Redesigning a minibinder against an EfeO-type cupredoxin-like protein

The target was an EfeO-type cupredoxin-like domain-containing protein from Hyphomicrobiales.

Target sequence: MLALALPAYAAGHAVQIKDMKFNPAKLKVAVGDTITFTNGDGDSRRHTATALDGSFDTGRLAMGENTTVKIAAAGKYDFKFMFHPSTTGTVTAK

Starting binder sequence: QLDEYLKEVRKVKSAEARKNAQQILRSYADYAKGKDPGARKSPFRGRPISEIIEEAEEALEDVKDKPEEAKAIRIMLEYFRRYAQ

Predicted complex (target, then binder):
């Protein structure tokens, strides 16, 4: 298929924040890829996806809002909805 | 003082809640002191303390039936209300 033969370029990944969870919670991406975080809850709460090491932060996303972040360097990035101890995810970039 | 709040966080029995609160308190304290060379990269950059408090209060509502998670958030709220304003 022609899609498999296309030149290598950044892939876009999607993460939905819903019901106090990231879906998916674990991602494997290539350096240069993007991740779009969307607040998929139907109720007024604002959500974040924040790497506390400062690698990325979506800011507070209103209902239905999204933000795209770029993964510029290889590594493992833990991210979270800041004050929820069990709402976490991990991006591994190679 | 930060140390006072970190001592209270050590008493939180949930390891996840304890680690989360420690990370947040240390990160905010560093941001507030300007110690992070990339303070502009801090997750607290561009957020007034009132917004941070509101976000923590919303999270507290979500975990009222989880005593150790709630305890960790209340400690962070006390810190933000007293020492970040």
């Amino acid at each position: 298929m022609l899609a498999l033969a296309l030149p290598a370029y950044a892939a876009g990944h999607a993460v939905q924040i819903k019901d106090m969870k990231f879906n998916p919670a674990k991602l494997k991406v290539a350096v240069g890829d993007t991740i779009t975080f969307t607040n998929g809850d139907g109720d007024s709460r604002r959500h974040t996806a924040t790497a506390l090491d400062g690698s990325f932060d979506t800011g507070r996303l209103a209902m239905g809002e999204n933000t795209t972040v770029k993964i510029a360097a290889a590594g493992k990035y833990d991210f979270k909805f800041m004050f929820h101890p069990s709402t976490t995810g991990t991006v591994t970039a190679k | 003082q930060l140390d006072e709040y970190l001592k209270e966080v050590r008493k939180v029995k949930s390891a996840e809640a304890r680690k989360n609160a420690q990370q947040i308190l240390r990160s905010y304290a560093d941001y507030a002191k300007g110690k992070d060379p990339g303070a502009r990269k801090s997750p607290f950059r561009g957020r007034p303390i009132s917004e941070i408090i509101e976000e923590a209060e919303e999270a507290l509502e979500d975990v009222k039936d989880k005593p150790e998670e709630a305890k960790a958030i209340r400690i962070m709220l006390e810190y933000f209300r007293r020492y970040a304003q």

All structures and binding effects here are computed estimates that only experiment could confirm.

Round 1 made three changes to the starting binder: A to I at position 17 and N to K at position 20, both in helix 2, and E to R at position 51 in helix 3. A17 and N20 had rested on the target's P85, N20 had hydrogen bonded to the target's K80 and M82 backbone, and E51 had formed a salt bridge with the target's R60. The variant was predicted to bind worse, and the start remained the incumbent. No reliable bound arrangement emerged. Placing positive charges beside the target's K80 and R60 may have caused repulsion, but no change was tested alone.

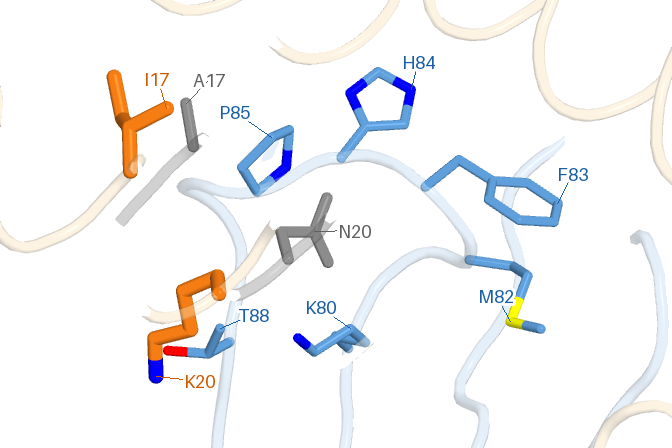
N to K at position 20 and A to I at position 17 near the target's K80, M82 and P85, with old side chains gray, new ones orange and target residues blue. The close-ups each come from a single predicted structure, whose polar contacts are dashed; the description keeps to bonds found in a majority of the models.

Round 2 changed R to M at position 47, in the loop between helices 2 and 3, where R47 had formed a salt bridge with the target's D57. The computed verdict was an equivalent binder, and the change was not kept. M47 made no lasting contact, and the binder's E51 and E54 each lost a contact with the target's R60. The bridge to D57 apparently contributed little in this design.

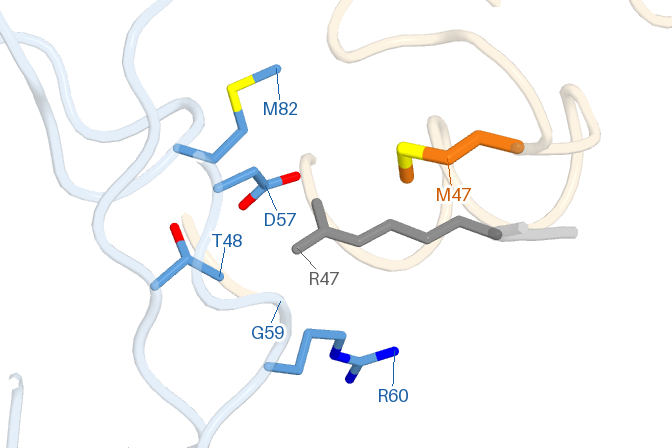
R to M at position 47, with the target's T48, D57, R60 and M82.

Round 3 evaluated D to W at position 62 in helix 3. D62 had touched the target's M20, formed a salt bridge with its R45 and hydrogen bonded to its H84. The variant was predicted to bind about as strongly as the incumbent, which stayed. W62 lay against the target's M20, R45, H47 and H84, so broader packing may have offset the lost polar bonds.

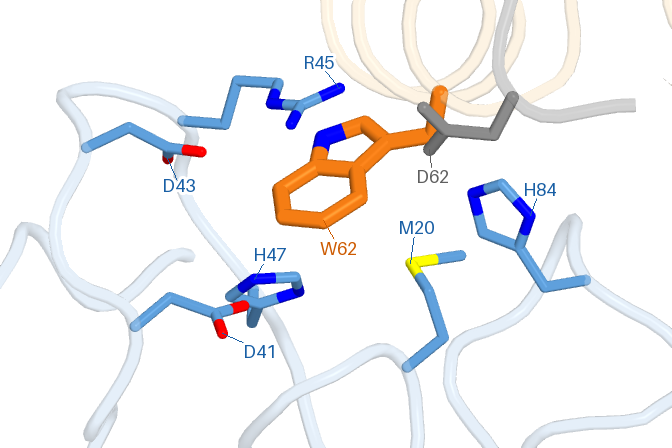
D to W at position 62, with the target's M20, R45, H47 and H84.

Round 4 changed E to D at position 55 in helix 3. E55 had packed against the target's R60 and F83 and formed a salt bridge with R60. In silico, the change raised affinity, and the variant became the incumbent. The shorter D55 kept the same contacts, while the binder's E58 lost its bridge to R60. The contacts did not explain the gain.

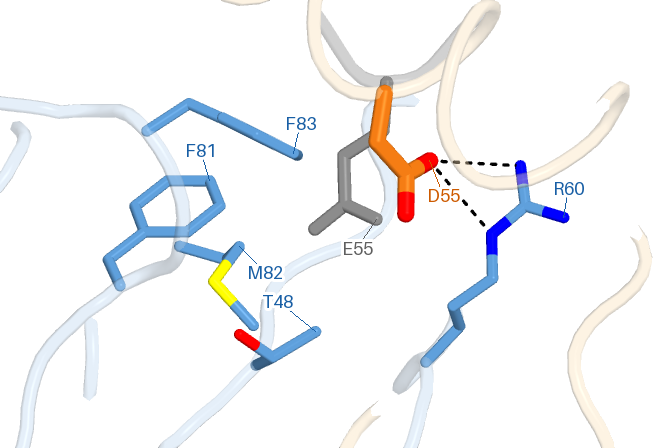
E to D at position 55, with the target's R60, M82 and F83.

Round 5 looked at E to N at position 16 in helix 2, where E16 had lain against the target's P85 and S86 and hydrogen bonded to S86. The predicted effect on binding was neutral, and the incumbent stood. N16 only grazed those residues, which suggested that the glutamate's contacts were dispensable.

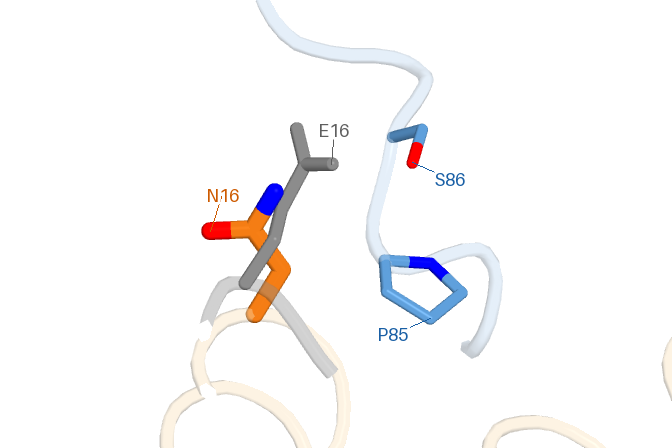
E to N at position 16, with the target's P85 and S86.

Round 6 changed I to F at position 24 in helix 2. I24 had packed against the target's M82 and F83. This variant was predicted to bind better and took over as the incumbent. F24 kept those partners and also reached the target's L52 and K80. The binder's F44 and I52 gained contact with F83, though its P43 left M82. The larger ring probably covered this mostly hydrophobic patch more fully, lysine's long nonpolar stem included.

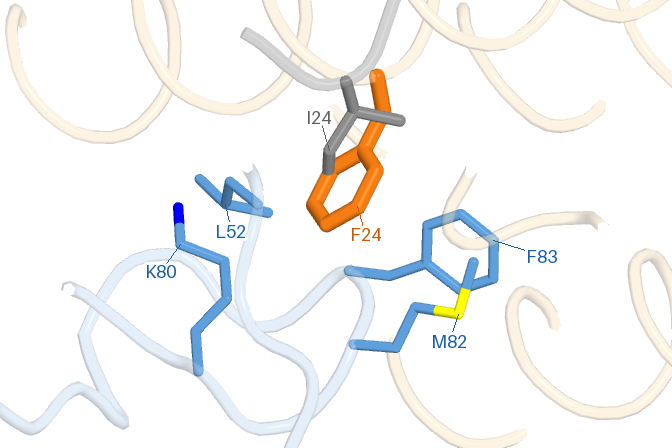
I to F at position 24, with the target's L52, K80, M82 and F83.

Round 7 changed E to V at position 16. In the new incumbent, E16 only brushed the target's P85 and S86. The modelled verdict was an equivalent binder, and V16 was dropped. It packed against P85, but a small nonpolar contact there seemed to add little.

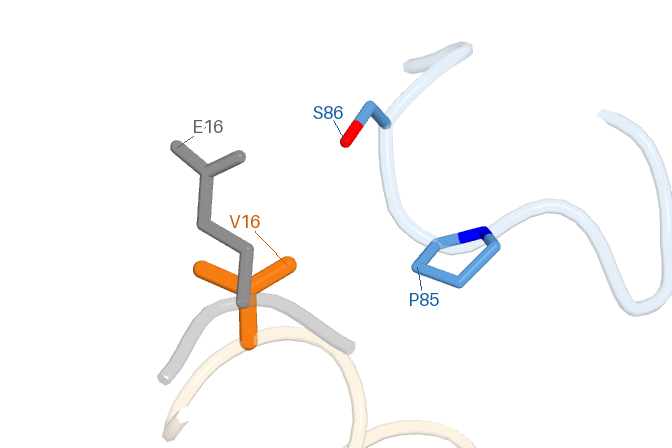
E to V at position 16, with the target's P85 and S86.

Round 8 evaluated E to N at position 16 again, now with F24 present and E16 only skimming the target's P85 and S86. Predicted binding matched that of the incumbent, which was retained. This time N16 hydrogen bonded to the backbone of P85. Acidic, amide and nonpolar side chains had all fared alike, suggesting a tolerant position.

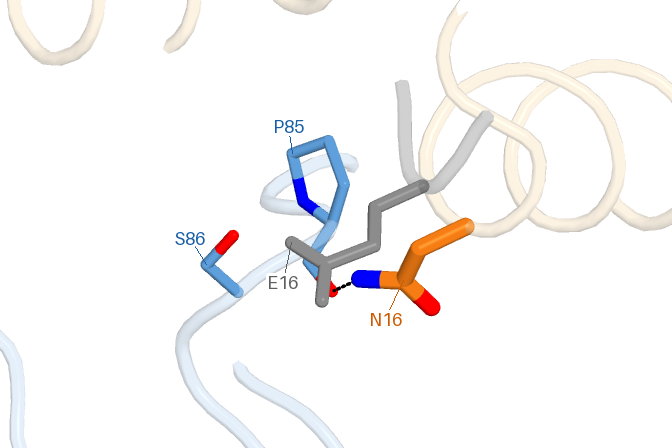
E to N at position 16 in the F24 design, with the target's P85 and S86.

Round 9 combined E to N at position 16, Y to F at position 28 in helix 2, and D back to E at position 55. E16 had grazed the target's P85 and S86, Y28 had made no lasting target contact, and D55 had packed against the target's R60 and F83, with a salt bridge to R60. In silico, affinity rose greatly, and all three changes entered the incumbent.

N16 hydrogen bonded to the target's P85 backbone, F28 stayed off the target, and E55 kept the packing without the salt bridge. The binder's loop engaged more closely: P43 and R47 met the target's M82, and R47 hydrogen bonded to its T50. The binder's Q23, A59 and D62 lost contacts with the target's K80, F83 and M20, respectively. Removing the hydroxyl at position 28 might have altered the binder's own packing and repositioned the loop, but no single change could be credited. N16 alone had been neutral, and the earlier advantage of D55 may have depended on its surroundings.

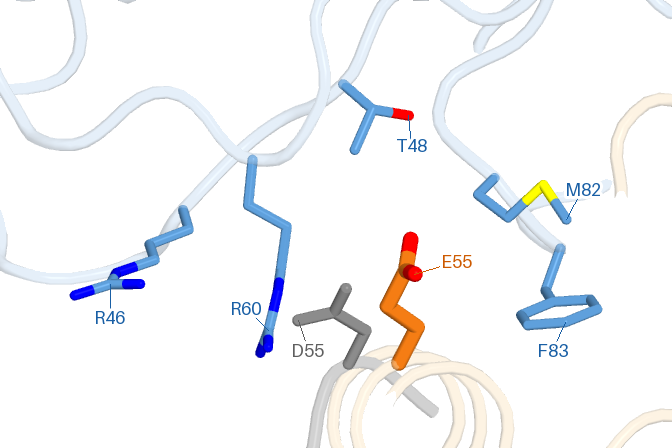
D to E at position 55, with the target's R60, M82 and F83.

Round 10 looked at R to A at position 47. R47 now hydrogen bonded to the target's T50, formed a salt bridge with its D57 and packed against its M82. The prediction was strongly unfavorable, and R47 stayed. The variant could not be placed on the target with confidence. Alanine lacks both the reach and the charged tip of arginine, which had probably become an anchor since round 2, when it engaged only D57.

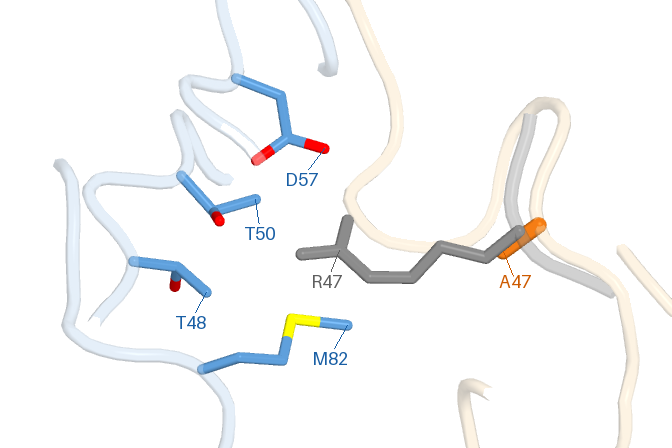
R to A at position 47, laid onto the incumbent's pose, with the target's T50, D57 and M82.

Round 11 changed N to G at position 20, along with I to M at position 52 and E to K at position 54 in helix 3. N20 had hydrogen bonded to the target's K80 and F83 backbone and rested on its P85. I52 had grazed the target's F83, and E54 had formed a salt bridge with its R60. The variant was predicted to bind worse and was discarded. M52 packed against F83, but G20 hardly reached K80 or P85, and K54 had no stable partner. Helix 2 gained some contacts elsewhere, while the binder's R47 lost the target's T50 and its E58 lost R60. The missing amide, a helix-weakening glycine and the reversed charge were all plausible causes that could not be separated.

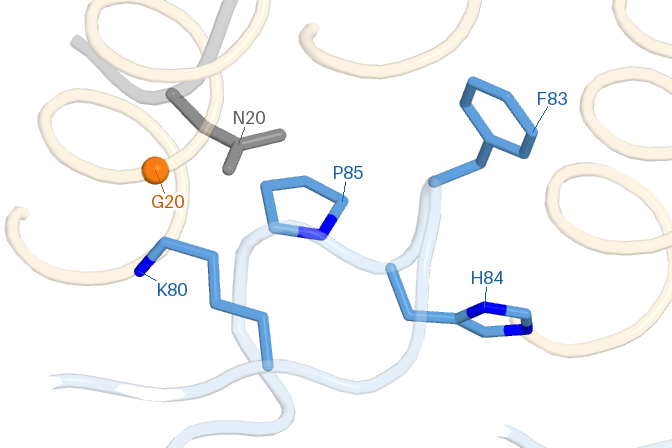
N to G at position 20, with the target's K80, F83 and P85.

Round 12 changed E to R at position 69 in helix 4, where E69 had packed against the target's P85 and hydrogen bonded to its S86. The computed verdict was an impaired binder, so E69 remained. R69 made the same contacts, which left the decline unexplained.

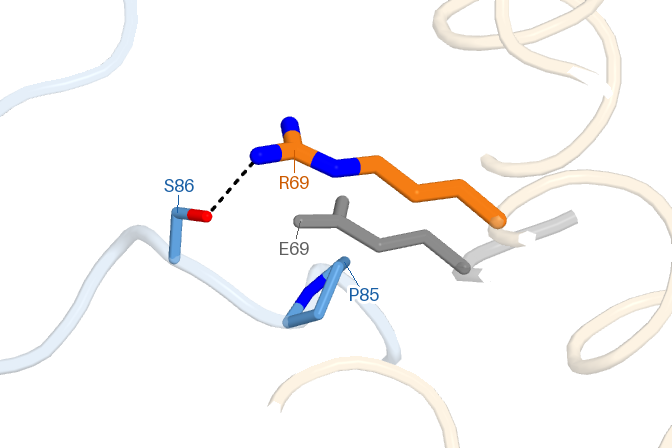
E to R at position 69, with the target's P85 and S86.

Round 13 evaluated N to D at position 16, R to M at position 47 and E to Q at position 69. N16 had hydrogen bonded to the target's P85 backbone, R47 had engaged its T50, D57 and M82, and E69 its P85 and S86. The variant was predicted to bind far more weakly than the incumbent and was set aside. All three positions lost their polar bonds: D16 grazed P85, M47 kept only M82, and Q69 kept only P85. Losing R47 was a likely contributor given round 10, although methionine had been tolerated there in round 2 and the other changes may have shared the cost.

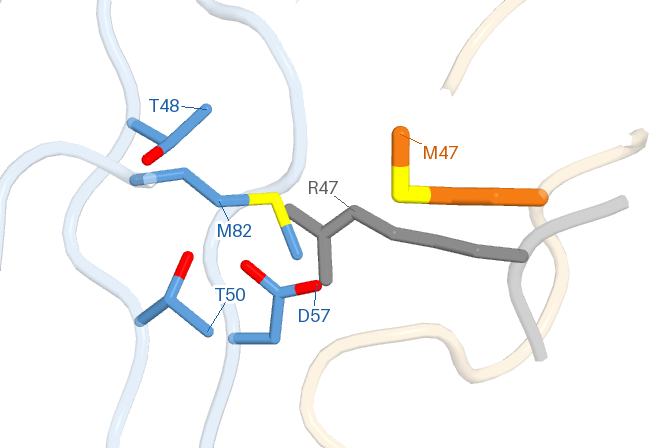
R to M at position 47, with the target's T50, D57 and M82.

Round 14 changed F to W at position 24, where F24 had packed against the target's L52, K80, M82 and F83. In silico, affinity was essentially unaltered, and F24 was kept. W24 additionally reached the target's T50, and the binder's E51 and E55 gained contacts. However, the binder's P43 lost the target's L52 and M82, and its R47 lost T50. The bigger ring seemed to win surface at the loop's expense.

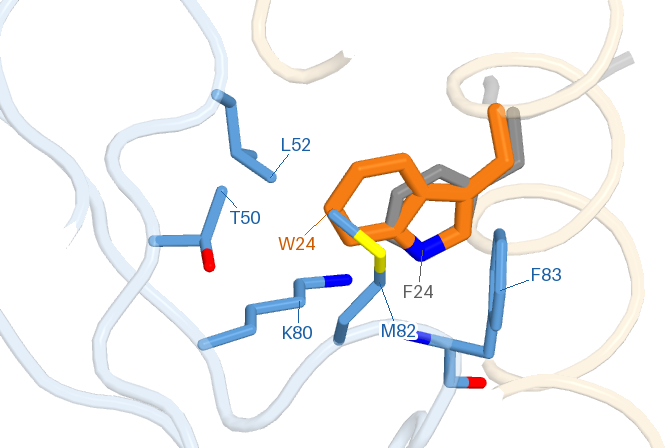
F to W at position 24, with the target's T50, L52, K80, M82 and F83.

Round 15 looked at A to L at position 59 in helix 3, where A59 had sat against the target's H84. The predicted effect was strongly unfavorable, and the incumbent held. L59 touched the target's F81, F83 and H84, but the binder's D62 lost its salt bridge to the target's R45, its F24 left L52, and its N16 lost the bond to P85. Leucine was probably too bulky for this close approach and shifted the binder.

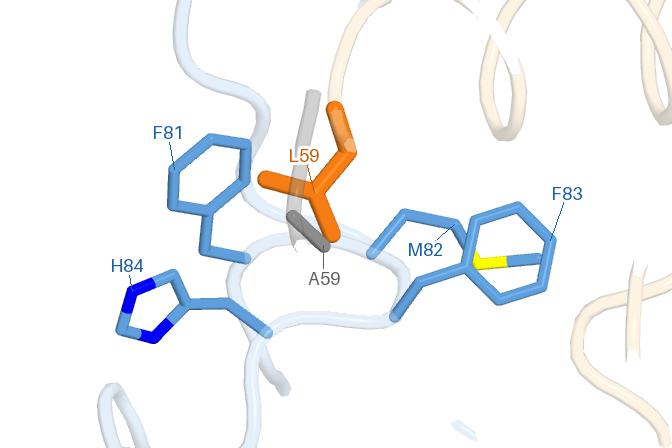
A to L at position 59, with the target's F81, F83 and H84.

Round 16 changed E to A at position 58 in helix 3, where E58 had formed a salt bridge with the target's R60. The variant was predicted to bind worse and was not adopted. A58 made no lasting contact, and the binder's R47, A59 and E69 lost contacts with the target's T50, H84 and S86, respectively. The charge pair may have helped steady this arrangement, although the round 4 design had improved without it.

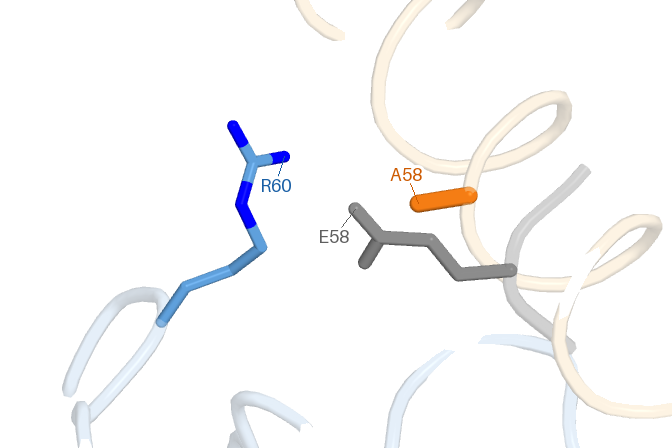
E to A at position 58, with the target's R60.

The best design was the incumbent from round 9, predicted to bind far better than the start and modelled with a confident interface. It carried N16, F24 and F28, with position 55 back at its original E.

Final binder sequence: QLDEYLKEVRKVKSANARKNAQQFLRSFADYAKGKDPGARKSPFRGRPISEIIEEAEEALEDVKDKPEEAKAIRIMLEYFRRYAQ

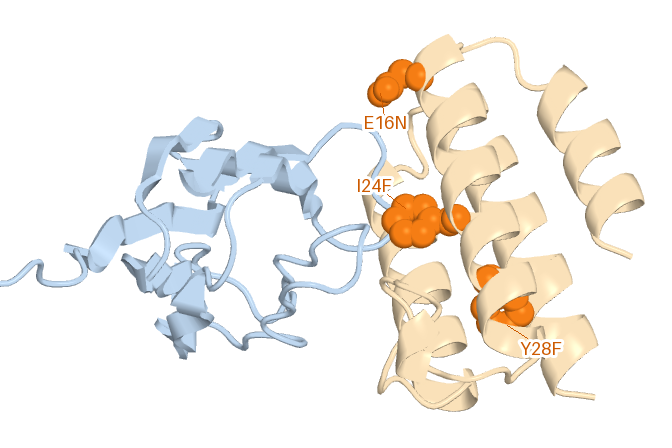
The final complex, with the target pale blue, the binder pale orange and the side chains that differ from the start as orange spheres.

The predictions favor a binder that covers the target's L52, M82 and F83 with nonpolar side chains. An aromatic at binder position 24 served best, F and W about equally, with the binder's P43, F44, A56, M76 and F80 completing the cover. Binder F28 belonged to the most successful combination, though it was never tested alone.

Around that patch, the predictions favor R at binder position 47 for the target's T50 and D57, and acidic residues on helix 3 facing the target's R60, with E58 the best supported. Binder N20 supplied hydrogen bonds to the target's K80 and F83 backbone but was only ever replaced alongside other changes. Binder position 69 did better with E than R beside the target's P85 and S86. Position 16 was tolerant, and position 62 accepted D or W in the starting design.

The models argue against bulk at binder position 59, against removing R47 once the loop is fully engaged and, more tentatively, against positive charges facing the target's R60 or K80. Touching more target residues did not by itself improve predicted binding when established contacts were lost in exchange.